# Designing a minibinder for a Shewanella STAS domain protein

How can a small protein cover a greasy, largely helical surface while also satisfying the hydroxyls, backbone groups and aspartates scattered around it? Hydrophobic side chains favor burial, but a polar group that loses its water needs another partner. That is the problem at this site on a STAS domain-containing protein from Shewanella.

Target sequence: MAQFRNDDGYCYLTGRLAHSDVITLWPSREQLISADTQCIDCSGLDYIDSAGVAMLAQLVVKHQCAQLTFKMLPLQTQKLIDLYDLQAFFPEEAQ

Starting binder, 63 residues with two helices: SSRASRERRRRRERALRRMEEDYERRMRALERAAGSLSPEEVERKARDLEEELSLMRAFIEAL

Co-folded model of the target and the binder:
């Protein structure tokens, strides 16, 4: 099951975020990403399905303090985002 | 504004349509593979696909 570890403006998303994990995590959704987070780092994300991508889009929309950006999106995740035309919800961190 | 609202609605509709097309492809692939799986495995995989679709639909409709 995926872990959301918040540290100083970053949220490190690691592990697996599939539909069964989404069901387990959704009740605690308001505690997954801290209010000061500006970027979700996906370098440790091992697997995601379409429900996981849709959950992340919802978390982005509901994040009030700043628009979340993403770093190190895996290729599988990028393909799902493109397939469903969800790019507007997944801006990448500027460098 | 109503222009921004129409844009969001069209984006949702495209996402849902693409999701359903992808899901049909995956269900068809499962049907082709069913001969090499136990009946219990086939049913479990079908349930997993349906649950994934149900959750994605709900989340996308709420965007």
């Amino acid at each position: 099951m995926a872990q959301f570890r918040n540290d100083d403006g970053y949220c490190y998303l690691t592990g697996r975020l599939a539909h069964s994990d989404v069901i387990t995590l959704w009740p605690s959704r308001e505690q997954l990403i801290s209010a000061d987070t500006q970027c979700i780092d996906c370098s440790g994300l091992d697997y995601i399905d379409s429900a996981g991508v849709a959950m992340l889009a919802q978390l982005v929309v509901k994040h009030q303090c700043a628009q979340l950006t993403f770093k190190m999106l895996p290729l599988q995740t990028q393909k799902l985002i493109d397939l469903y035309d969800l790019q507007a919800f997944f801006p990448e961190e500027a460098q | 504004s109503s222009r921004a609202s129409r844009e969001r609605r069209r984006r949702r509709e495209r996402a849902l349509r693409r999701m359903e097309e992808d899901y049909e492809r995956r269900m068809r692939a499962l049907e082709r593979a069913a001969g090499s799986l136990s009946p219990e495995e086939v049913e479990r995989k079908a349930r997993d696909l349906e649950e994934e679709l149900s959750l994605m639909r709900a989340f996308i409709e709420a965007l």

All structures and effects on binding here are computed, not measured, and reflect a model's judgment of each interface. Every variant is made from the incumbent, the best design so far, and compared with it. Mutations always refer to the binder.

## R14P + E52Q

What happens with proline in the first helix and an amide replacing an acid in the second? The variant ranks far lower, and the model cannot place it reliably. In the incumbent, Arg14 forms a salt bridge with the target's Asp85, while Glu52 hydrogen-bonds to the target's Ser50 and its backbone. Proline removes a charge and can disrupt a helix, and glutamine changes the hydrogen bonding on offer. Either could be responsible.

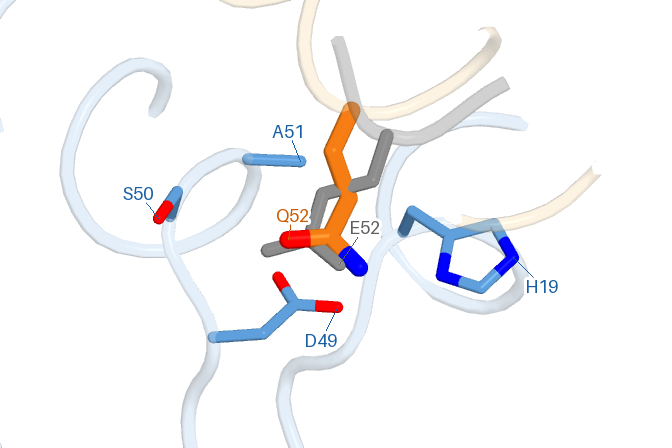
E52Q near the target's His19, Asp49, Ser50 and Ala51, with the old side chain gray, the new one orange and target residues blue. Dashes in these pictures mark polar contacts in a single prediction; the text goes by what most predictions agree on, which may be fewer bonds.

## P39R

Does replacing a proline in the second helix with arginine matter? The ranking is essentially unchanged. Neither residue makes lasting contact with the target, which probably explains the indifference. The incumbent stays.

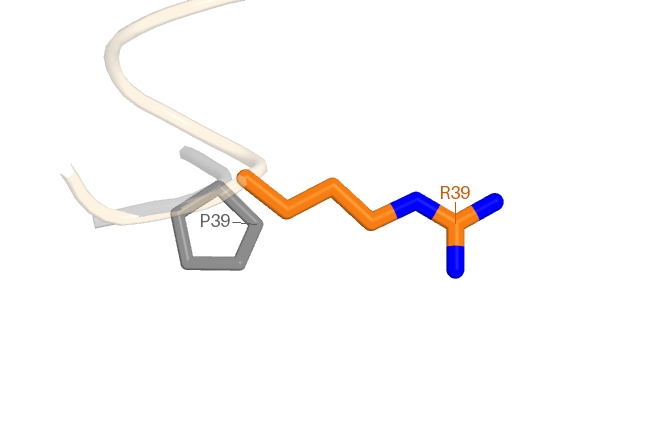
P39R, with no target residue close enough to be drawn.

## R18K

Can lysine stand in for arginine in the first helix? By the model, the variant is about as likely to bind, and Arg18 is kept. Arginine hydrogen-bonds to the backbone of the target's Asp82 and Leu83 and rests against its Leu83 and Tyr84. Lysine loses the hydrogen bonds but preserves the packing, suggesting that a long, positive side chain is enough.

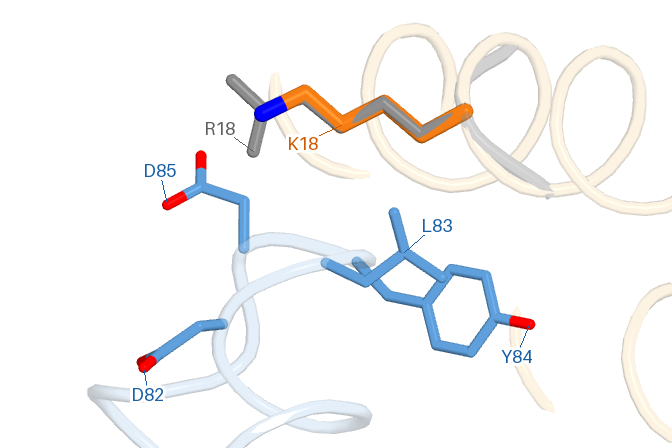
R18K beside the target's Asp82, Leu83, Tyr84 and Asp85.

## R18Q + R26K

How does the first helix fare when two arginines become glutamine and lysine? This variant ranks lower. Gln18 still meets the target's Tyr84, but loses the backbone hydrogen bonds and the contact with its Leu83. Binder position 26 only grazes the target's Ser50 either way. Since Lys18 managed without those hydrogen bonds, lost reach or charge is a plausible cause, though R26K may contribute.

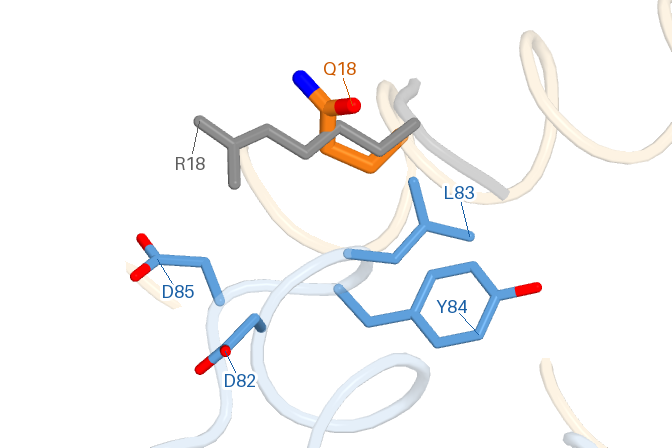
R18Q beside the target's Asp82, Leu83, Tyr84 and Asp85.

## E52D

What if this acid in the second helix becomes one carbon shorter? The design is much less likely to bind, by the model, which finds no dependable arrangement for the pair. Glu52 lies against the target's His19, Asp49 and Ser50, hydrogen-bonding to the serine despite the like charge of Asp49 nearby. Aspartate keeps the charge, so the inference is that glutamate's reach matters, perhaps along with its greater preference for helices.

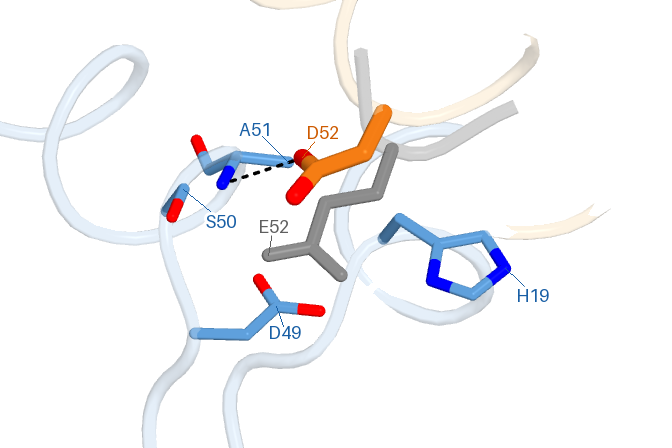
E52D near the target's His19, Asp49, Ser50 and Ala51.

## I60K

How does lysine do in place of isoleucine late in the second helix? It ranks far lower, and the binder's position becomes uncertain. Ile60 touches the target's Leu86. Lysine would bring a charge to that hydrocarbon contact, probably paying to shed water with little in return.

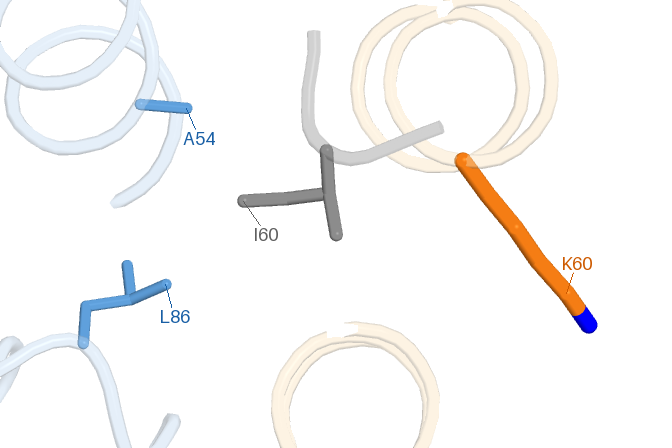
I60K overlaid on the incumbent's pose, near the target's Ala54 and Leu86.

## R18F + F59K

Can an aromatic ring be added to the first helix while one in the second gives way to lysine? The ranking drops steeply, with no trustworthy complex predicted. Phe59 normally sits among the target's Val22, Trp26, Ala54, Met55 and Gln58, a mostly nonpolar patch that should suit lysine poorly. Phe18 also gives up arginine's charge and hydrogen bonding, so the blame cannot be assigned.

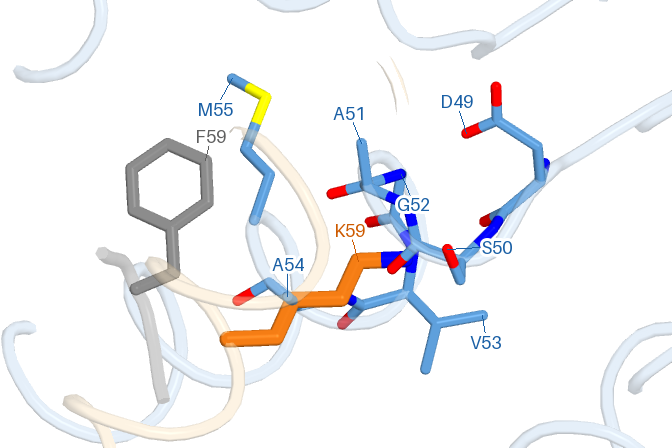
F59K overlaid on the incumbent's pose, with the target's stretch from Asp49 to Met55.

## F59P + L63E

What do proline and glutamate do near the binder's C-terminus? They make it far less likely to bind, by the model, and leave its placement unresolved. Proline removes the Phe59 ring and may bend the helix. Glutamate puts a charge where Leu63, just beyond that helix, meets the target's Ala57, Gln58 and Phe89. Both plausibly undermine hydrophobic packing.

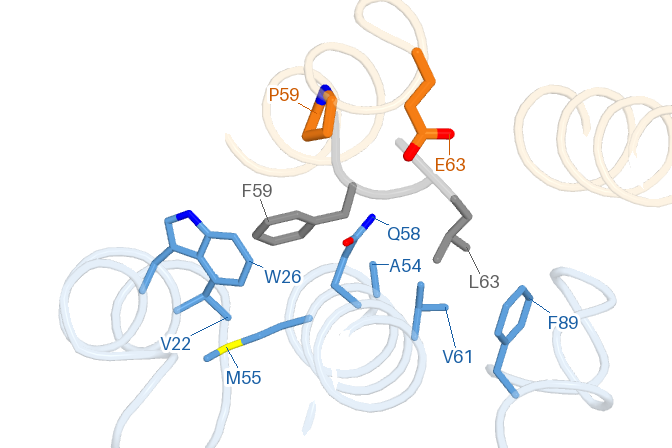
F59P + L63E overlaid on the incumbent's pose, with the target's Val22, Trp26, Ala54, Met55, Gln58, Val61 and Phe89.

## F59L + A62G

What comes of two smaller residues at the end of the second helix? The variant ranks higher and becomes the incumbent. Leu59 loses the target's Val22 but keeps its Trp26, Ala54, Met55 and Gln58. Where Ala62 only brushed that glutamine, Gly62 makes a backbone hydrogen bond to it.

Elsewhere, Arg11 gains contact with the target's Phe89 and Arg18 with its Asp85, while Asp48 leaves the target's His19 and Met56 leaves its Ala54. The smaller pair may let the binder settle differently, but neither mutation can take sole credit.

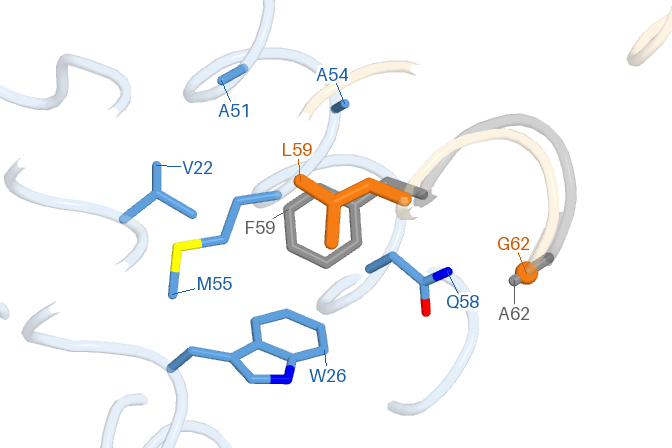
F59L + A62G with the target's Val22, Trp26, Ala51, Ala54, Met55 and Gln58.

## A15G + M19L

How do glycine and leucine fare in the middle of the first helix? This pair ranks far lower. Leu19 touches the target's Tyr84, as methionine did. Ala15 lightly contacts the target's Tyr84 and Leu86, but glycine retains only the tyrosine. Met56 regains the target's Ala54, while Arg11 loses its Phe89 and Ile60 loses its Ala54 and Leu86. Glycine may loosen the helix, or branched leucine may shift the packing.

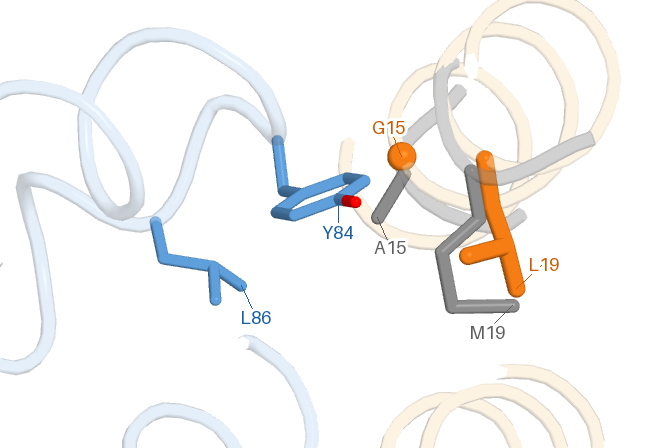
A15G + M19L beside the target's Tyr84 and Leu86.

## E52I + L63F

What follows from isoleucine in the second helix and phenylalanine at the terminus? By the model, binding is much less likely, and no convincing complex emerges. Isoleucine cannot make the side-chain hydrogen bonds that Glu52 offers the target's Ser50. Phenylalanine may also crowd the space where Leu63 now meets the target's Ala57, Gln58, Val61 and Phe89, though it is not tested alone.

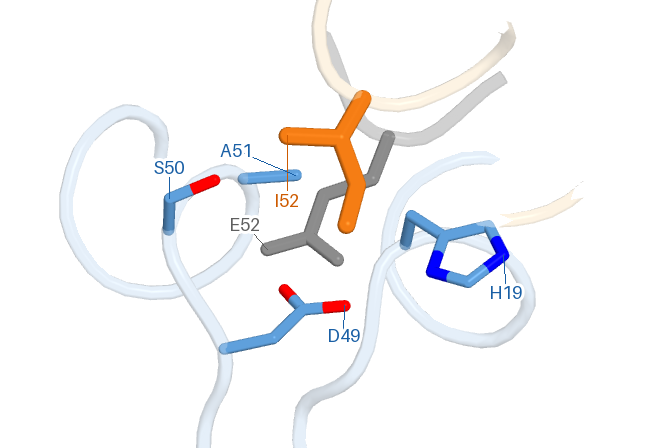
E52I overlaid on the incumbent's pose, near the target's His19, Asp49, Ser50 and Ala51.

## E7R + R11I

What is the effect of arginine and isoleucine early in the first helix? The design ranks higher, and both mutations are carried forward. Glu7 has no stable target contact, whereas Arg7 just reaches the target's Ala88. Ile11 takes over arginine's contact with the target's Phe89, and Asp22 adds packing against its Tyr84. A nonpolar side chain seems a natural partner for the phenyl ring, but the gain belongs to the pair.

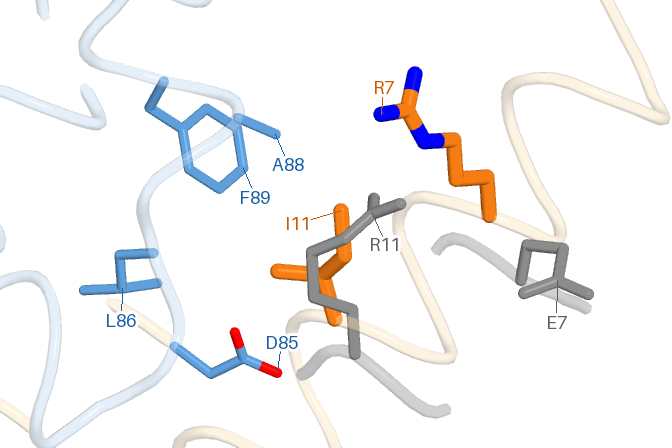
E7R + R11I near the target's Asp85, Leu86, Ala88 and Phe89.

## M56A

What happens when methionine in the second helix shrinks to alanine? The variant is more likely to bind, by the model, and takes over as incumbent. Met56 touches the target's Ser50 and Tyr84, while Ala56 touches its Ser50 and Ala51. In addition, Ala15 now packs against the target's Leu86, and Leu53 against its Ser50. This single mutation suggests that removing bulk lets neighboring residues fit more closely.

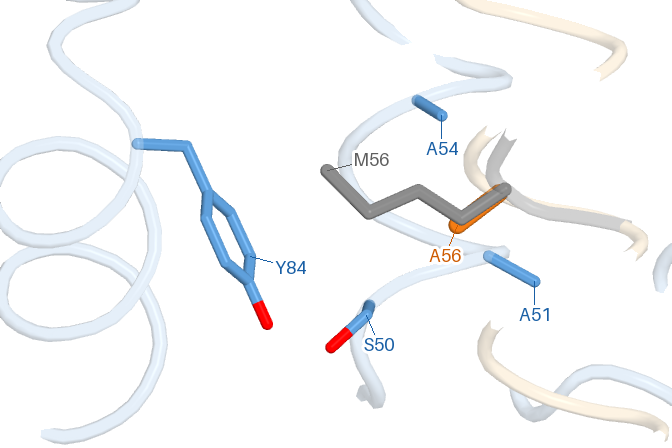
M56A among the target's Ser50, Ala51, Ala54 and Tyr84.

## R14M + E52H

Can methionine and histidine replace a charged residue in each helix? The result ranks far lower. Met14 still touches the target's Asp85 but makes no salt bridge. His52 stays against the target's His19, Asp49 and Ser50 without the hydrogen bonds to the serine, and Leu53 loses that serine too. The clash of like charges is gone, but apparently this does not offset the lost polar interactions, whose separate costs are unknown.

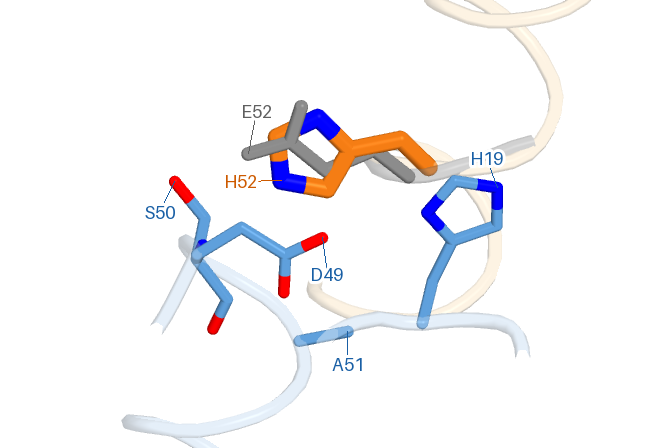
E52H near the target's His19, Asp49, Ser50 and Ala51.

## E51K + L53V

Do a charge reversal and a shorter hydrophobe in the second helix make a difference? The variant ranks about level, so the incumbent remains. Binder position 51 only skims the target's His19 with either charge, and Val53 touches the target's Ser50 more lightly than leucine does. Both positions appear peripheral.

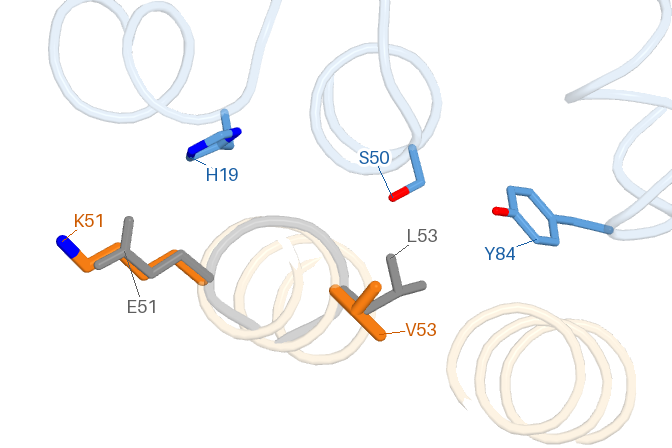
E51K + L53V near the target's His19, Ser50 and Tyr84.

## L59F + G62A

What if these two positions revert to their starting residues? The model finds binding about equally likely, and Leu59 and Gly62 stay. Phe59 regains the target's Val22, while Ala62 loses the backbone hydrogen bond to its Gln58. Arg8 picks up the target's Phe89, but Ala56 loses its Ala51 and Leu63 its Ala57. The earlier advantage of the smaller pair may depend on the surrounding sequence, though the contacts do not establish why.

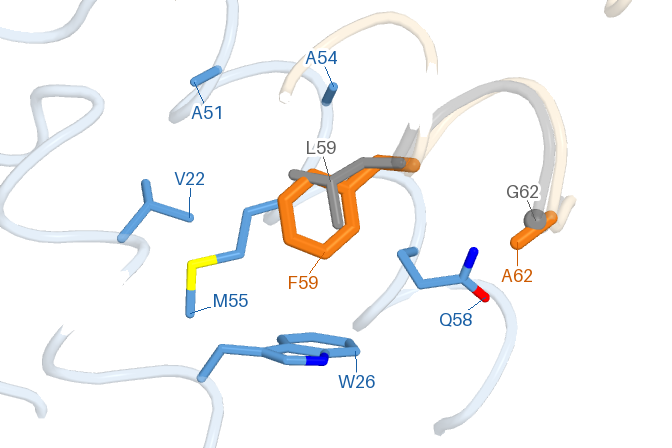
L59F + G62A with the target's Val22, Trp26, Ala51, Ala54, Met55 and Gln58.

## What the target wants

The best design carries E7R + R11I + M56A + F59L + A62G. It ranks far higher than the start, and its interface is predicted with confidence.

Final sequence: SSRASRRRRRIRERALRRMEEDYERRMRALERAAGSLSPEEVERKARDLEEELSLARALIEGL

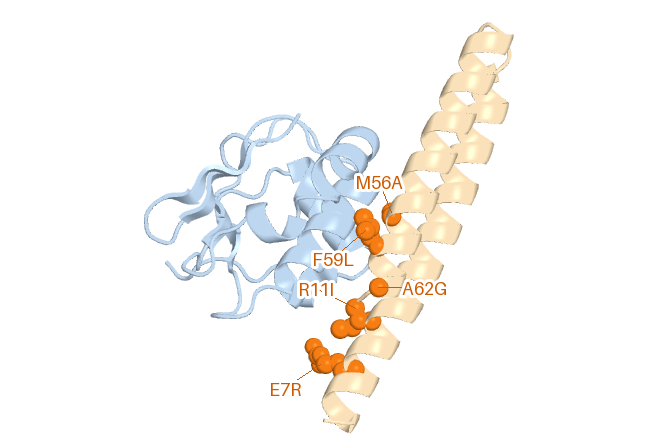
The final complex, with the target pale blue, the binder pale orange and side chains that differ from the start as orange spheres.

The predictions favor a hydrophobic face on the second helix. Leu55 covers the target's His19, Val22, Ile23 and Ala51, although it is never varied. Leucine or phenylalanine at binder position 59 fits beside the target's Trp26 and Met55. Ile60 meets the target's Ala54 and Leu86, and Leu63 reaches its Val61 and Phe89. Binder position 56 does better with alanine than with methionine.

The clearest polar preference is for Glu52, hydrogen-bonded to the target's Ser50. Every variant replacing it ranks far lower, although only aspartate is tested alone.

On the first helix, the predictions favor keeping Arg14 opposite the target's Asp85 and a long, positive residue at position 18. Ala15, Met19 and Asp22 line the target's surface around Leu83, Tyr84 and Leu86. Ile11, introduced together with Arg7, supplies a nonpolar partner for the target's Phe89.

The modelled results argue against charges on the hydrophobic face, proline within the contacting stretches of helix, and exchanging Glu52 even for a close relative. Binder positions 39, 51 and 53 tolerate the substitutions tried.